Reshaping a nanobody against an actinomycete toxin

The target is a toxin from Actinomycetes, or possibly one domain of it: MAMTWADSAGEHDIPQDEALYAMLYAHALYDDFEDPRPGHDTSPRLYIGPSRFGTLEVMVNITPPGDVRVFHVMRLRETTRTTVGYEEKL

The starting binder is a nanobody of 118 residues: ELQLVESGGGLVQAGGSLTVSCAASGFTFGFDNEHWSRQAPGKERELVATILLGVVIIYADTVKGRFTISRDNAKNTLYLQMNSLKPEDTAMYYCARRLARGEAPLYWGQGTQVTVSG

In silico complex, binder last:
Amino acid sequence: MAMTWADSAGEHDIPQDEALYAMLYAHALYDDFEDPRPGHDTSPRLYIGPSRFGTLEVMVNITPPGDVRVFHVMRLRETTRTTVGYEEKL
Amino acid sequence: ELQLVESGGGLVQAGGSLTVSCAASGFTFGFDNEHWSRQAPGKERELVATILLGVVIIYADTVKGRFTISRDNAKNTLYLQMNSLKPEDTAMYYCARRLARGEAPLYWGQGTQVTVSG
């Protein structure tokens, strides 16, 4: 179906194009890194990927049969990195 | 070992059609982010068509309406159907596919040449 963007995805002023690039060329993805958010049956997916603003964290809900909602986009936080165990590799 | 193998390139006259394929060999896993890119001699590689998260399809403006990206999950093969081909479409076409797991890298194929004459 389609990709939608929650208002929260814009709170850190990262353009949608940069978030798309980060997902397309992601260094990593993590499912089940936290419990499902209120109103959702599944855990969000986290992408960690490159952008012109540095490494980003991008969170999406994937709802069958194919709806994708991006709800969180910002520069990668240390807390997120340590929570999922992501180590940047050269 | 996972390898991506493109095929289907060739010489075609302007206005013609061609389909290129990208098959995964070895043990297959699910892919979530997949695309076709192309590179003409002396130019930078450009993104042509994308399937993001398995469901969101995005095309470059230069190919919109002429090219169609698709995948066949049973064959684990990514396709690019190219119609109304122009000489400007002449390039090496590369597929790229990312496994839908952990820190797996983006895998690239070796490329398949498409040459549009006339």
């Amino acid at each position: 179906m389609a990709m939608t963007w929650a208002d929260s995805a814009g709170e850190h002023d990262i353009p949608q194009d940069e978030a798309l690039y980060a997902m397309l060329y992601a260094h990593a993805l993590y499912d089940d890194f936290e419990d499902p958010r209120p109103g959702h049956d599944t855990s969000p997916r986290l992408y960690i990927g490159p952008s012109r603003f540095g490494t980003l964290e991008v969170m999406v809900n994937i709802t069958p049969p194919g709806d994708v909602r991006v709800f969180h986009v910002m520069r990668l936080r240390e807390t997120t990195r340590t929570t999922v165990g992501y180590e940047e590799k050269l | 070992e996972l390898q991506l193998v493109e095929s289907g390139g060739g010489l075609v006259q302007a206005g013609g059609s061609l389909t290129v394929s990208c098959a995964a060999s070895g043990f297959t896993f699910g892919f979530d982010n997949e695309h076709w890119s192309r590179q003409a001699p002396g130019k930078e590689r450009e993104l042509v068509a994308t399937i993001l998260l398995g469901v969101v399809i995005i095309y470059a403006d230069t190919v919109k309406g002429r090219f169609t990206i698709s995948r066949d999950n049973a064959k684990n093969t990514l396709y690019l159907q190219m119609n109304s081909l122009k000489p400007e479409d002449t390039a090496m076409y590369y597929c790229a596919r990312r496994l839908a797991r952990g820190e797996a890298p983006l895998y690239w194929g070796q490329g398949t040449q498409v040459t549009v004459s006339g």

Numbering runs sequentially along each chain and follows no antibody scheme. On the target, the site spans a helix carrying Met23, Leu24 and Tyr25, a strand from His27 to Tyr30, and other strands bearing Arg45, Tyr47 and Val68. The binder meets it with its three variable loops, CDR1, CDR2 and CDR3, and a little framework.

Nobody has measured binding here; all structures and outcomes are computed predictions. Each variant is compared with the parent sequence, meaning the best design up to that point.

Binder Leu52 rests against target Met3 and Leu24, while binder Arg101 grazes target Leu29. Is L52V+R101Y likely to make the binder stickier? No, it is predicted to be far less sticky. No reliable pose emerges. Valine may be too short to fill the hydrophobic space, but its effect cannot be separated from that of the tyrosine.

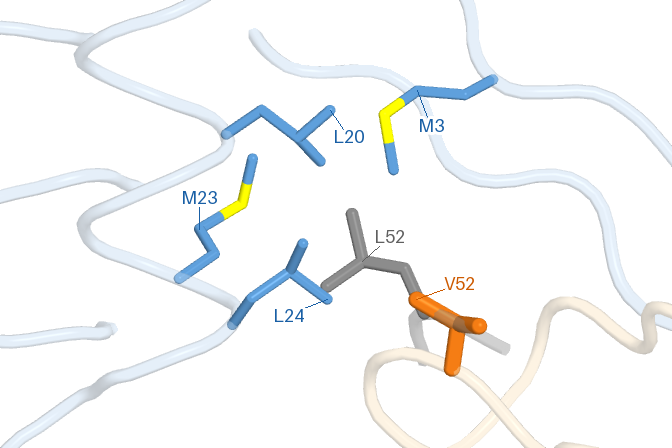
L52V is shown with target Met3, Leu20, Met23 and Leu24, with the old side chain gray, the new one orange and target residues blue. Throughout, dashed lines are the polar contacts of just the one model drawn; the description keeps to bonds found in a majority of the models.

Binder Asn33 hydrogen-bonds to the backbone of target Met23 and touches target Leu24, and binder Leu106 lies against target Tyr25. Does N33Q+L106V hurt binding? No, the prediction is essentially neutral, and the parent sequence stays. The glutamine bonds to the backbone of target Leu24, while the valine has no lasting partner. Binder Asp32 loses its bond to target Tyr47, but new contacts from binder Phe31 may offset these losses.

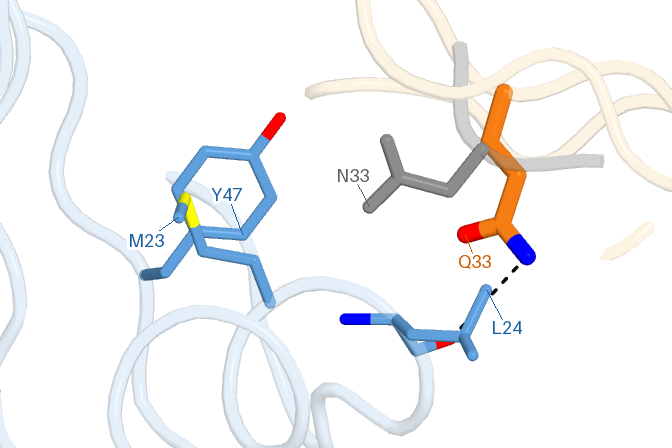
N33Q is shown with target Met23, Leu24 and Tyr47.

Binder Arg98 hydrogen-bonds to the backbone of target Ala26 and lies along target Ala28 and Leu29, which binder Leu99 only brushes. True or false: R98N+L99I would favor binding? False; it is predicted to disfavor binding strongly. The complex cannot be modelled with confidence. Asparagine may lack the reach to replace arginine, although the isoleucine could also contribute.

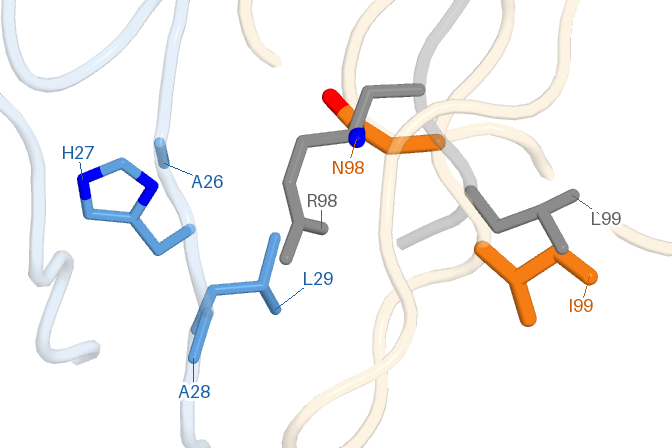
R98N+L99I is shown with target Ala26, His27, Ala28 and Leu29.

Binder Asn33 contacts target Met23 and Leu24, and binder Gly102 shares a backbone hydrogen bond with target Leu29. Does N33D+G102R strengthen binding? Yes, predicted binding is stronger, and this variant becomes the parent sequence. The new aspartate forms a salt bridge with target Arg45 and takes over the hydrogen bond to target Tyr47 from binder Asp32. Binder Phe31 gains contacts with target Arg45 and Ile62, while the new arginine only skims target Leu29. A carboxylate suits a positive charge beside a hydroxyl, which may explain the gain, but neither substitution is tested alone.

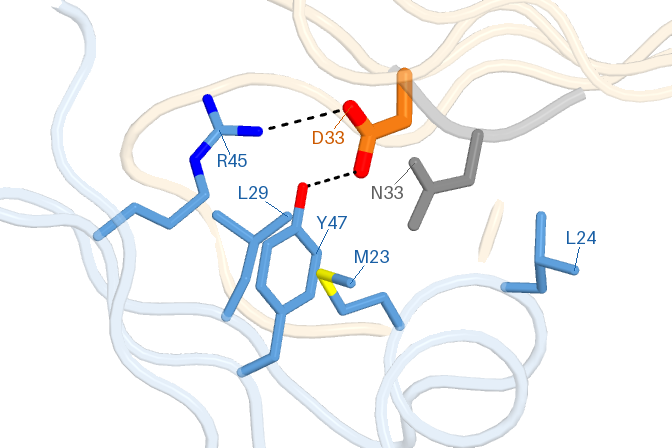
N33D is shown with target Met23, Leu24, Leu29, Arg45 and Tyr47.

Binder Phe31 now touches target Ile62 and bonds through its backbone to target Arg45, while binder Asp33 engages target Arg45 and Tyr47. If the parent sequence acquires F31Y+D33I, which way does binding move? Sharply downward, the prediction says. With no dependable pose, the cause is uncertain, but a branched hydrophobic side chain may fit poorly beside these polar groups, or the added hydroxyl may lack room.

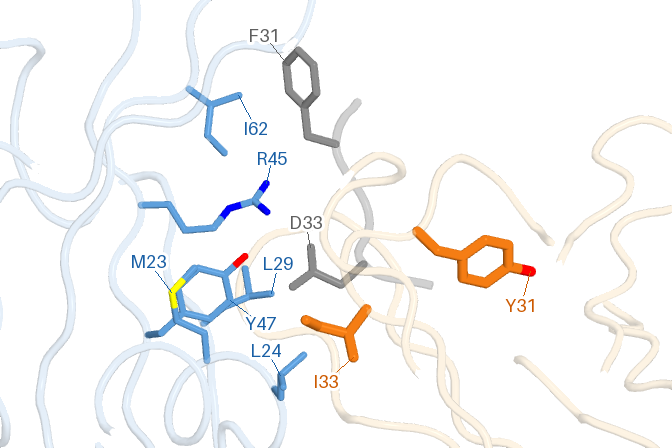
F31Y+D33I is shown with target residues including Arg45, Tyr47 and Ile62.

Binder Ala100 makes only glancing contact with target Leu29, Asp31 and Arg45. Does A100R make the binder stickier? No, it is computed to be less sticky. The arginine merely brushes target Leu29. Binder Asp32 gains a salt bridge with target Arg45, but binder Leu52 leaves target Leu24. A long, positive side chain may be awkward so near the target's own arginine.

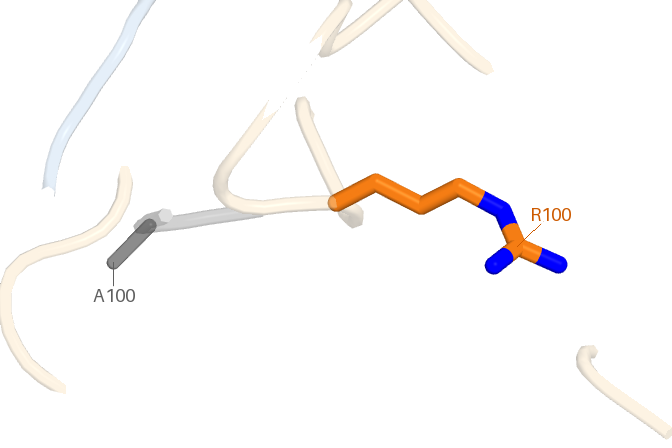
A100R is shown with the old binder laid onto the new pose and no target residue near enough to draw.

Binder Leu53 sits against target Arg45, Ile62 and Val68. Is L53I likely to make the binder stickier? Yes, it is predicted to be stickier, and the substitution is carried forward. The isoleucine keeps target Ile62 and Val68 and trades Arg45 for Tyr47, while binder Leu52 moves from target Leu24 to Met23. The two side chains are the same size, so branching closer to the backbone probably fits this hydrophobic patch better.

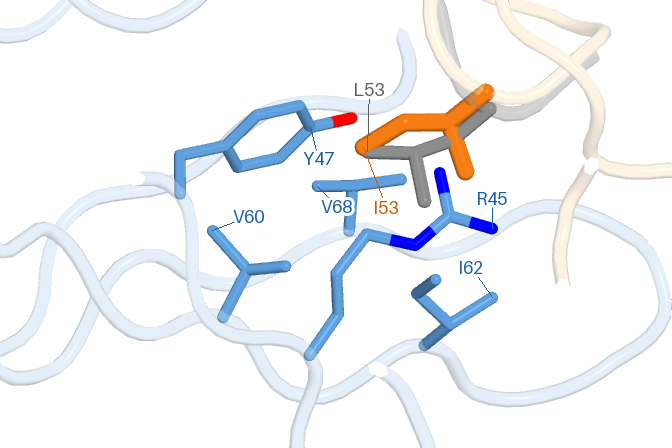
L53I is shown with target Arg45, Tyr47, Val60, Ile62 and Val68.

Binder Gly30 has no regular partner, whereas binder Asp33 holds target Arg45 by a salt bridge and target Tyr47 by a hydrogen bond. Would G30D+D33A hurt binding? No, it is actually predicted to help, and both substitutions join the parent sequence. The pose shifts, with binder Asp30 making no lasting contact and Ala33 just reaching target Leu24. Binder Asp32 now supplies the salt bridge and hydrogen bond and also touches target Leu29. One well-placed acid may be enough here, though the credit cannot be divided between the substitutions.

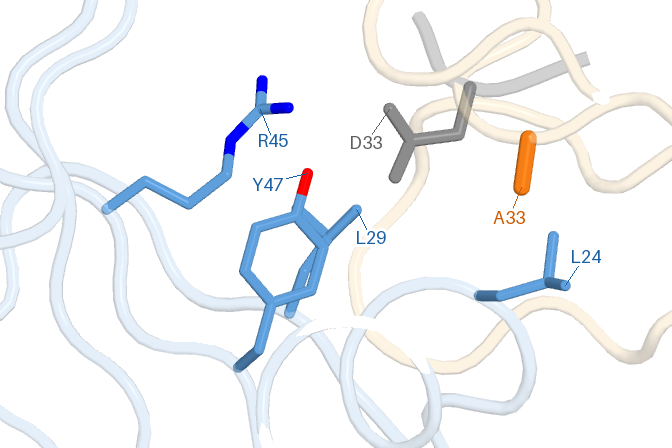
D33A is shown with target Leu24, Leu29, Arg45 and Tyr47.

Binder Arg101 has only a light contact with target Leu29. True or false: R101S would favor binding? False; it is expected to disfavor binding. Serine keeps that light contact, but binder Glu103 loses its hydrogen bond to target Tyr30, and binder Leu106 leaves target Tyr25. The arginine may matter indirectly, by helping to position CDR3.

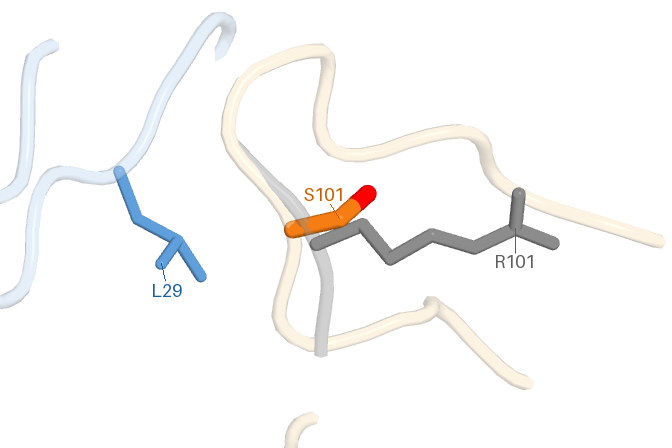
R101S is shown with target Leu29.

Binder Ile57 has no persistent contact, while binder Arg98 now bonds to the backbone of target Met23 and Leu24 and touches target Ala26. Does I57L+R98Y strengthen binding? No, predicted binding is much weaker. No trustworthy pose is found. A rigid tyrosine probably cannot imitate the way arginine donates hydrogen bonds to neighboring carbonyls, though the leucine may share the blame.

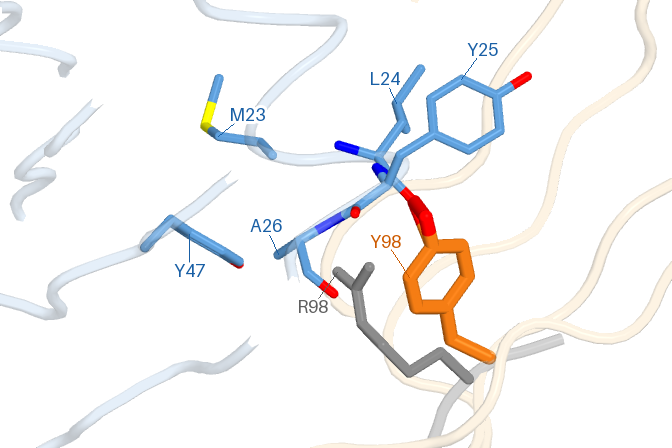
R98Y is shown with target Met23, Leu24, Tyr25, Ala26 and Tyr47.

Binder Asp32 engages target Leu29, Arg45 and Tyr47. Binder Arg102 now pairs its backbone with that of target Leu29 and leans on target Tyr30. Where would binding go with D32T+R102L? Steeply downward, according to the prediction. The binder has no convincing placement. Threonine cannot form a salt bridge, which is a plausible cause, but the leucine also changes a contact position.

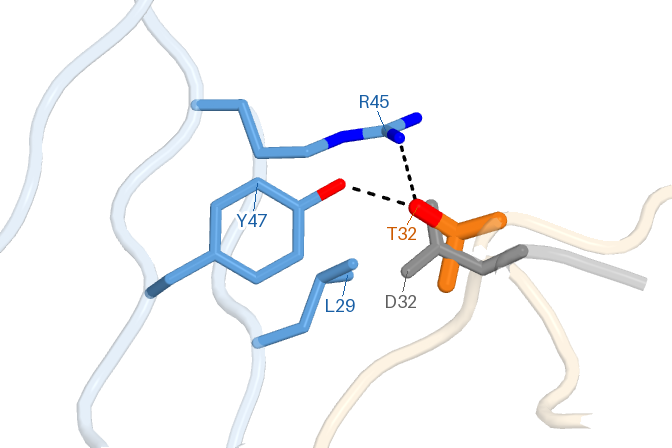
D32T is shown with target Leu29, Arg45 and Tyr47.

Binder Glu103 touches target Ala28, hydrogen-bonds to target Tyr30 and forms a salt bridge with target Lys89. Does E103P make the binder stickier? No, it is modelled as far less sticky. Proline keeps none of these contacts, and binder Arg102 loses its backbone bond to target Leu29. Besides removing the acid, proline probably bends the loop away from its pairing with the target strand.

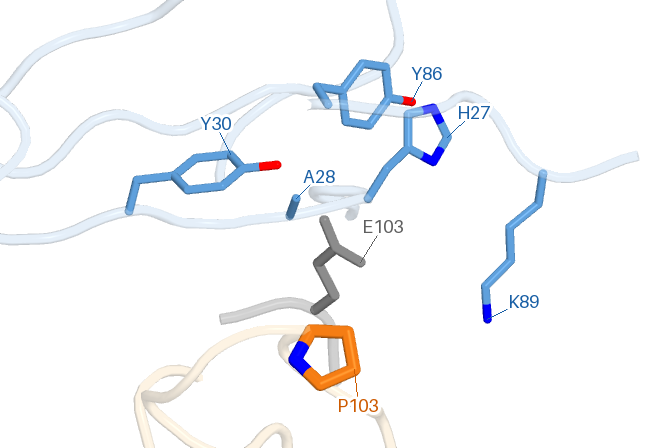
E103P is shown with target His27, Ala28, Tyr30, Tyr86 and Lys89.

Binder Ile53 nestles among target Tyr47, Ile62 and Val68, and binder Arg101 grazes target Leu29. Is I53A+R101S likely to make the binder stickier? No, it is predicted to be less sticky. The alanine scarcely reaches target Tyr47 and Val68, and binder Glu103 again loses its bond to target Tyr30. Alanine probably underfills the patch, but R101S is unfavorable alone, so any added cost is unclear.

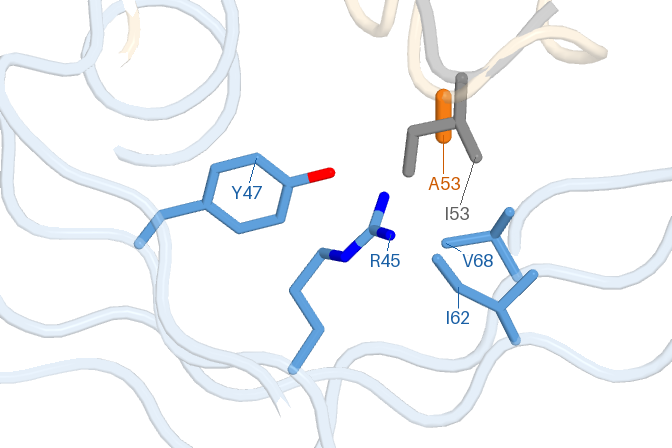
I53A is shown with target Arg45, Tyr47, Ile62 and Val68.

Binder Thr50 touches target Leu24, and binder Arg102 meets target Tyr30 and the backbone of target Leu29. Does T50W+R102E hurt binding? Yes, predicted binding suffers. The tryptophan still touches target Leu24 and the glutamate target Tyr30, but the backbone bond disappears. Reversing the charge may unsettle the loop, or the tryptophan may be too bulky.

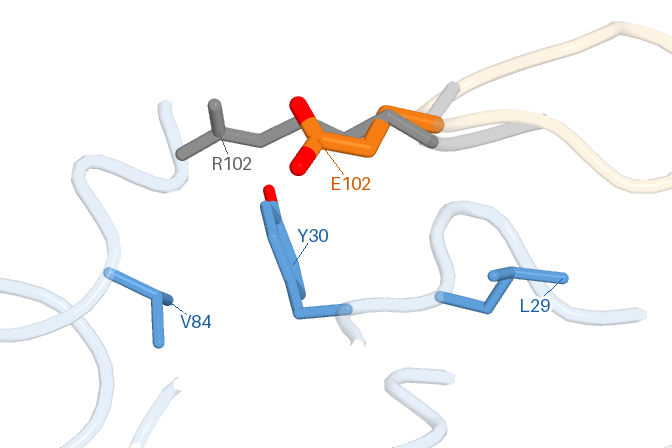
R102E is shown with target Leu29, Tyr30 and Val84.

Binder Thr50 and Ile58 lie against target Leu24 and Leu20, respectively. True or false: T50M+I58E would favor binding? False; computed binding is about the same, and the parent sequence stays. The methionine keeps target Leu24, the glutamate finds no stable partner, and binder His35 gains contact with target Tyr25. This edge of the interface may be tolerant, or a gain and a loss may cancel.

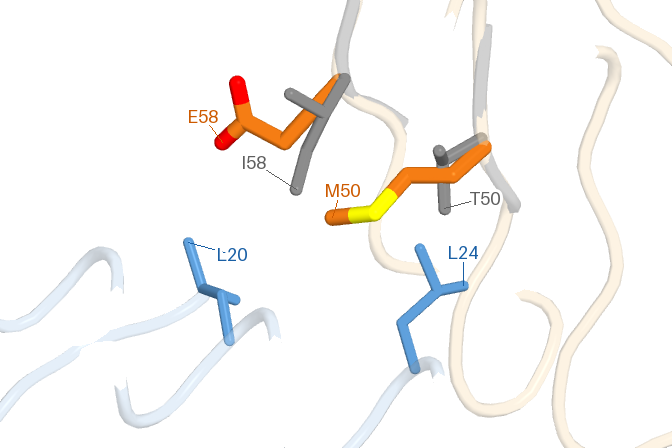
T50M+I58E is shown with target Leu20 and Leu24.

Binder Arg101 still only skims target Leu29. If the parent sequence acquires R101N, which way does binding move? Downward, in the prediction. Asparagine makes the same faint contact. Although binder His35 gains a hydrogen bond to target Tyr25, binder Leu52 loses target Leu24 and binder Glu103 loses its bond to target Tyr30. That last loss also accompanies serine, supporting an indirect role for the arginine.

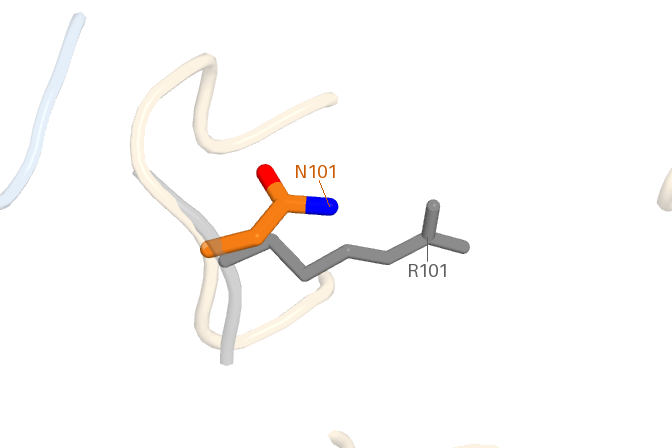
R101N is shown with no target residue close enough to draw.

Binder Asp32 bonds to target Arg45 and Tyr47 beside target Leu29, while binder Ile57 has no regular partner. Does D32I+I57L make the binder stickier? No, it is expected to be far less sticky. There is no reliable pose to inspect. Losing the acid is the likely cause, as with threonine, although neither replacement is tested alone.

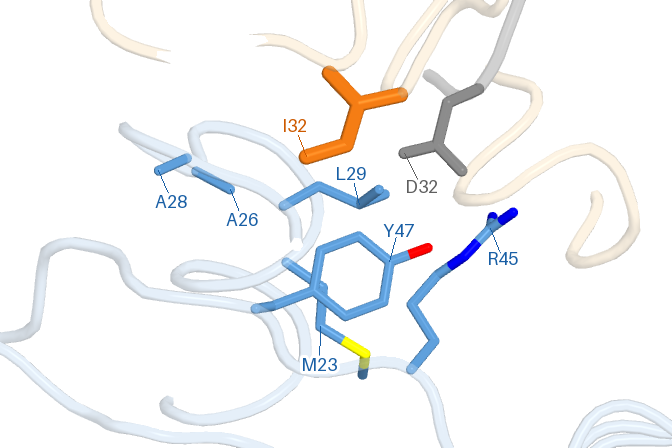
D32I is shown with target residues including Leu29, Arg45 and Tyr47.

Binder Leu52 rests on target Met23 and Leu24, and binder Arg98 hydrogen-bonds to their backbone. Is L52F+R98L likely to make the binder stickier? No, it is predicted to be much less sticky. The phenylalanine spreads across target Met3, Leu24, Tyr47 and Val68, while the new leucine touches target Leu24 without hydrogen bonding. Broader hydrophobic contact may fail to repay the lost bonds, or the ring may itself crowd the site.

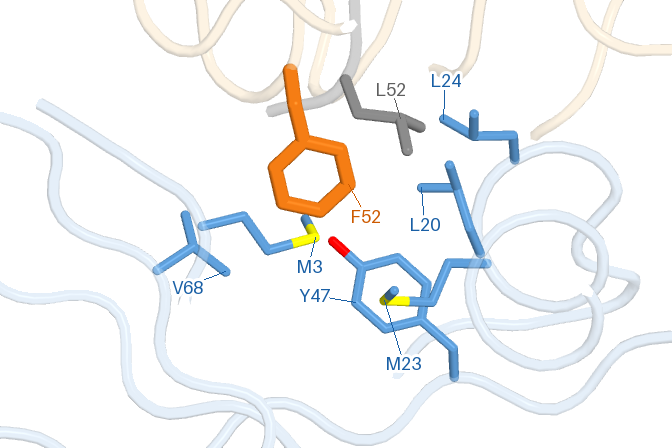
L52F is shown with target Met3, Leu20, Met23, Leu24, Tyr47 and Val68.

Binder Arg98 holds the backbone of target Met23 and Leu24, and binder Glu103 engages target Ala28, Tyr30 and Lys89. Would R98Y+E103V hurt binding? Yes, predicted binding suffers greatly. No credible arrangement of the complex appears, plausibly because CDR3 loses polar anchors on both the helix and the strand.

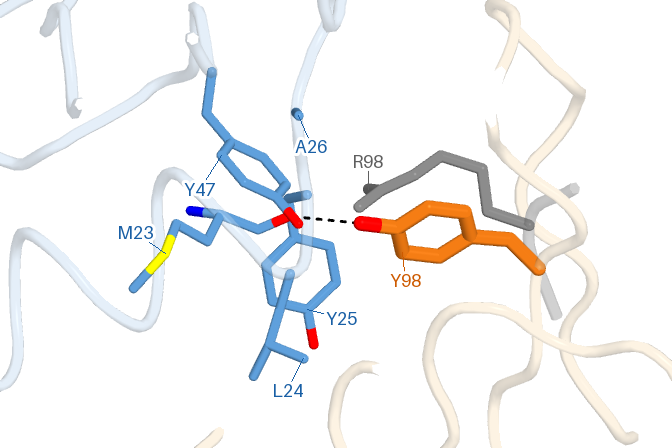
R98Y is shown beside target Met23, Leu24, Tyr25, Ala26 and Tyr47.

The best design overall carries G30D+N33A+L53I+G102R relative to the start: ELQLVESGGGLVQAGGSLTVSCAASGFTFDFDAEHWSRQAPGKERELVATILIGVVIIYADTVKGRFTISRDNAKNTLYLQMNSLKPEDTAMYYCARRLARREAPLYWGQGTQVTVSG

It is predicted to bind far better than the starting nanobody, with moderate confidence in the modelled interface.

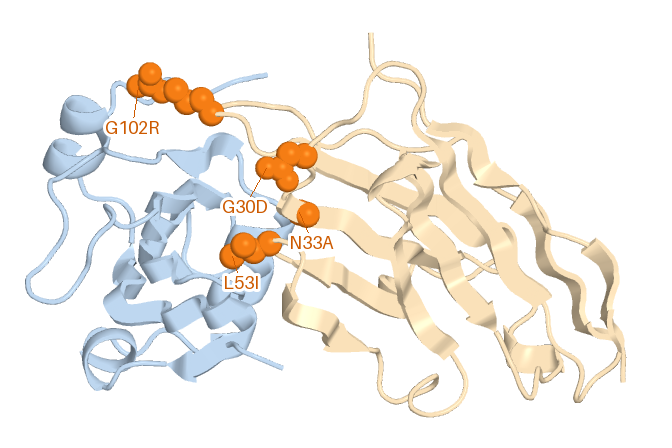
The whole final complex is shown with the target pale blue, the binder pale orange and the side chains that differ from the start as orange spheres.

Against this target, the predictions favor polar anchors around a hydrophobic center. The anchors are an acid at binder position 32 for target Arg45 and Tyr47, a long hydrogen-bond donor like binder Arg98 for the backbone of the target helix, and binder Glu103 for target Tyr30 and Lys89. The evidence for the first two comes only from paired substitutions. Binder Arg102 pairs its backbone with target Leu29, and binder position 101 prefers arginine to serine or asparagine despite little direct contact.

In the center, the predictions favor medium-sized aliphatic side chains, with binder Leu52 on target Met23 and Leu24 and binder Ile53 among target Tyr47, Ile62 and Val68. A small residue suits binder position 33, at least alongside binder Asp30, and binder positions 50 and 58 appear to allow some variation. The predictions discourage removing the anchors, placing proline at binder position 103 or arginine at 100, and giving up hydrogen bonds for hydrophobic bulk.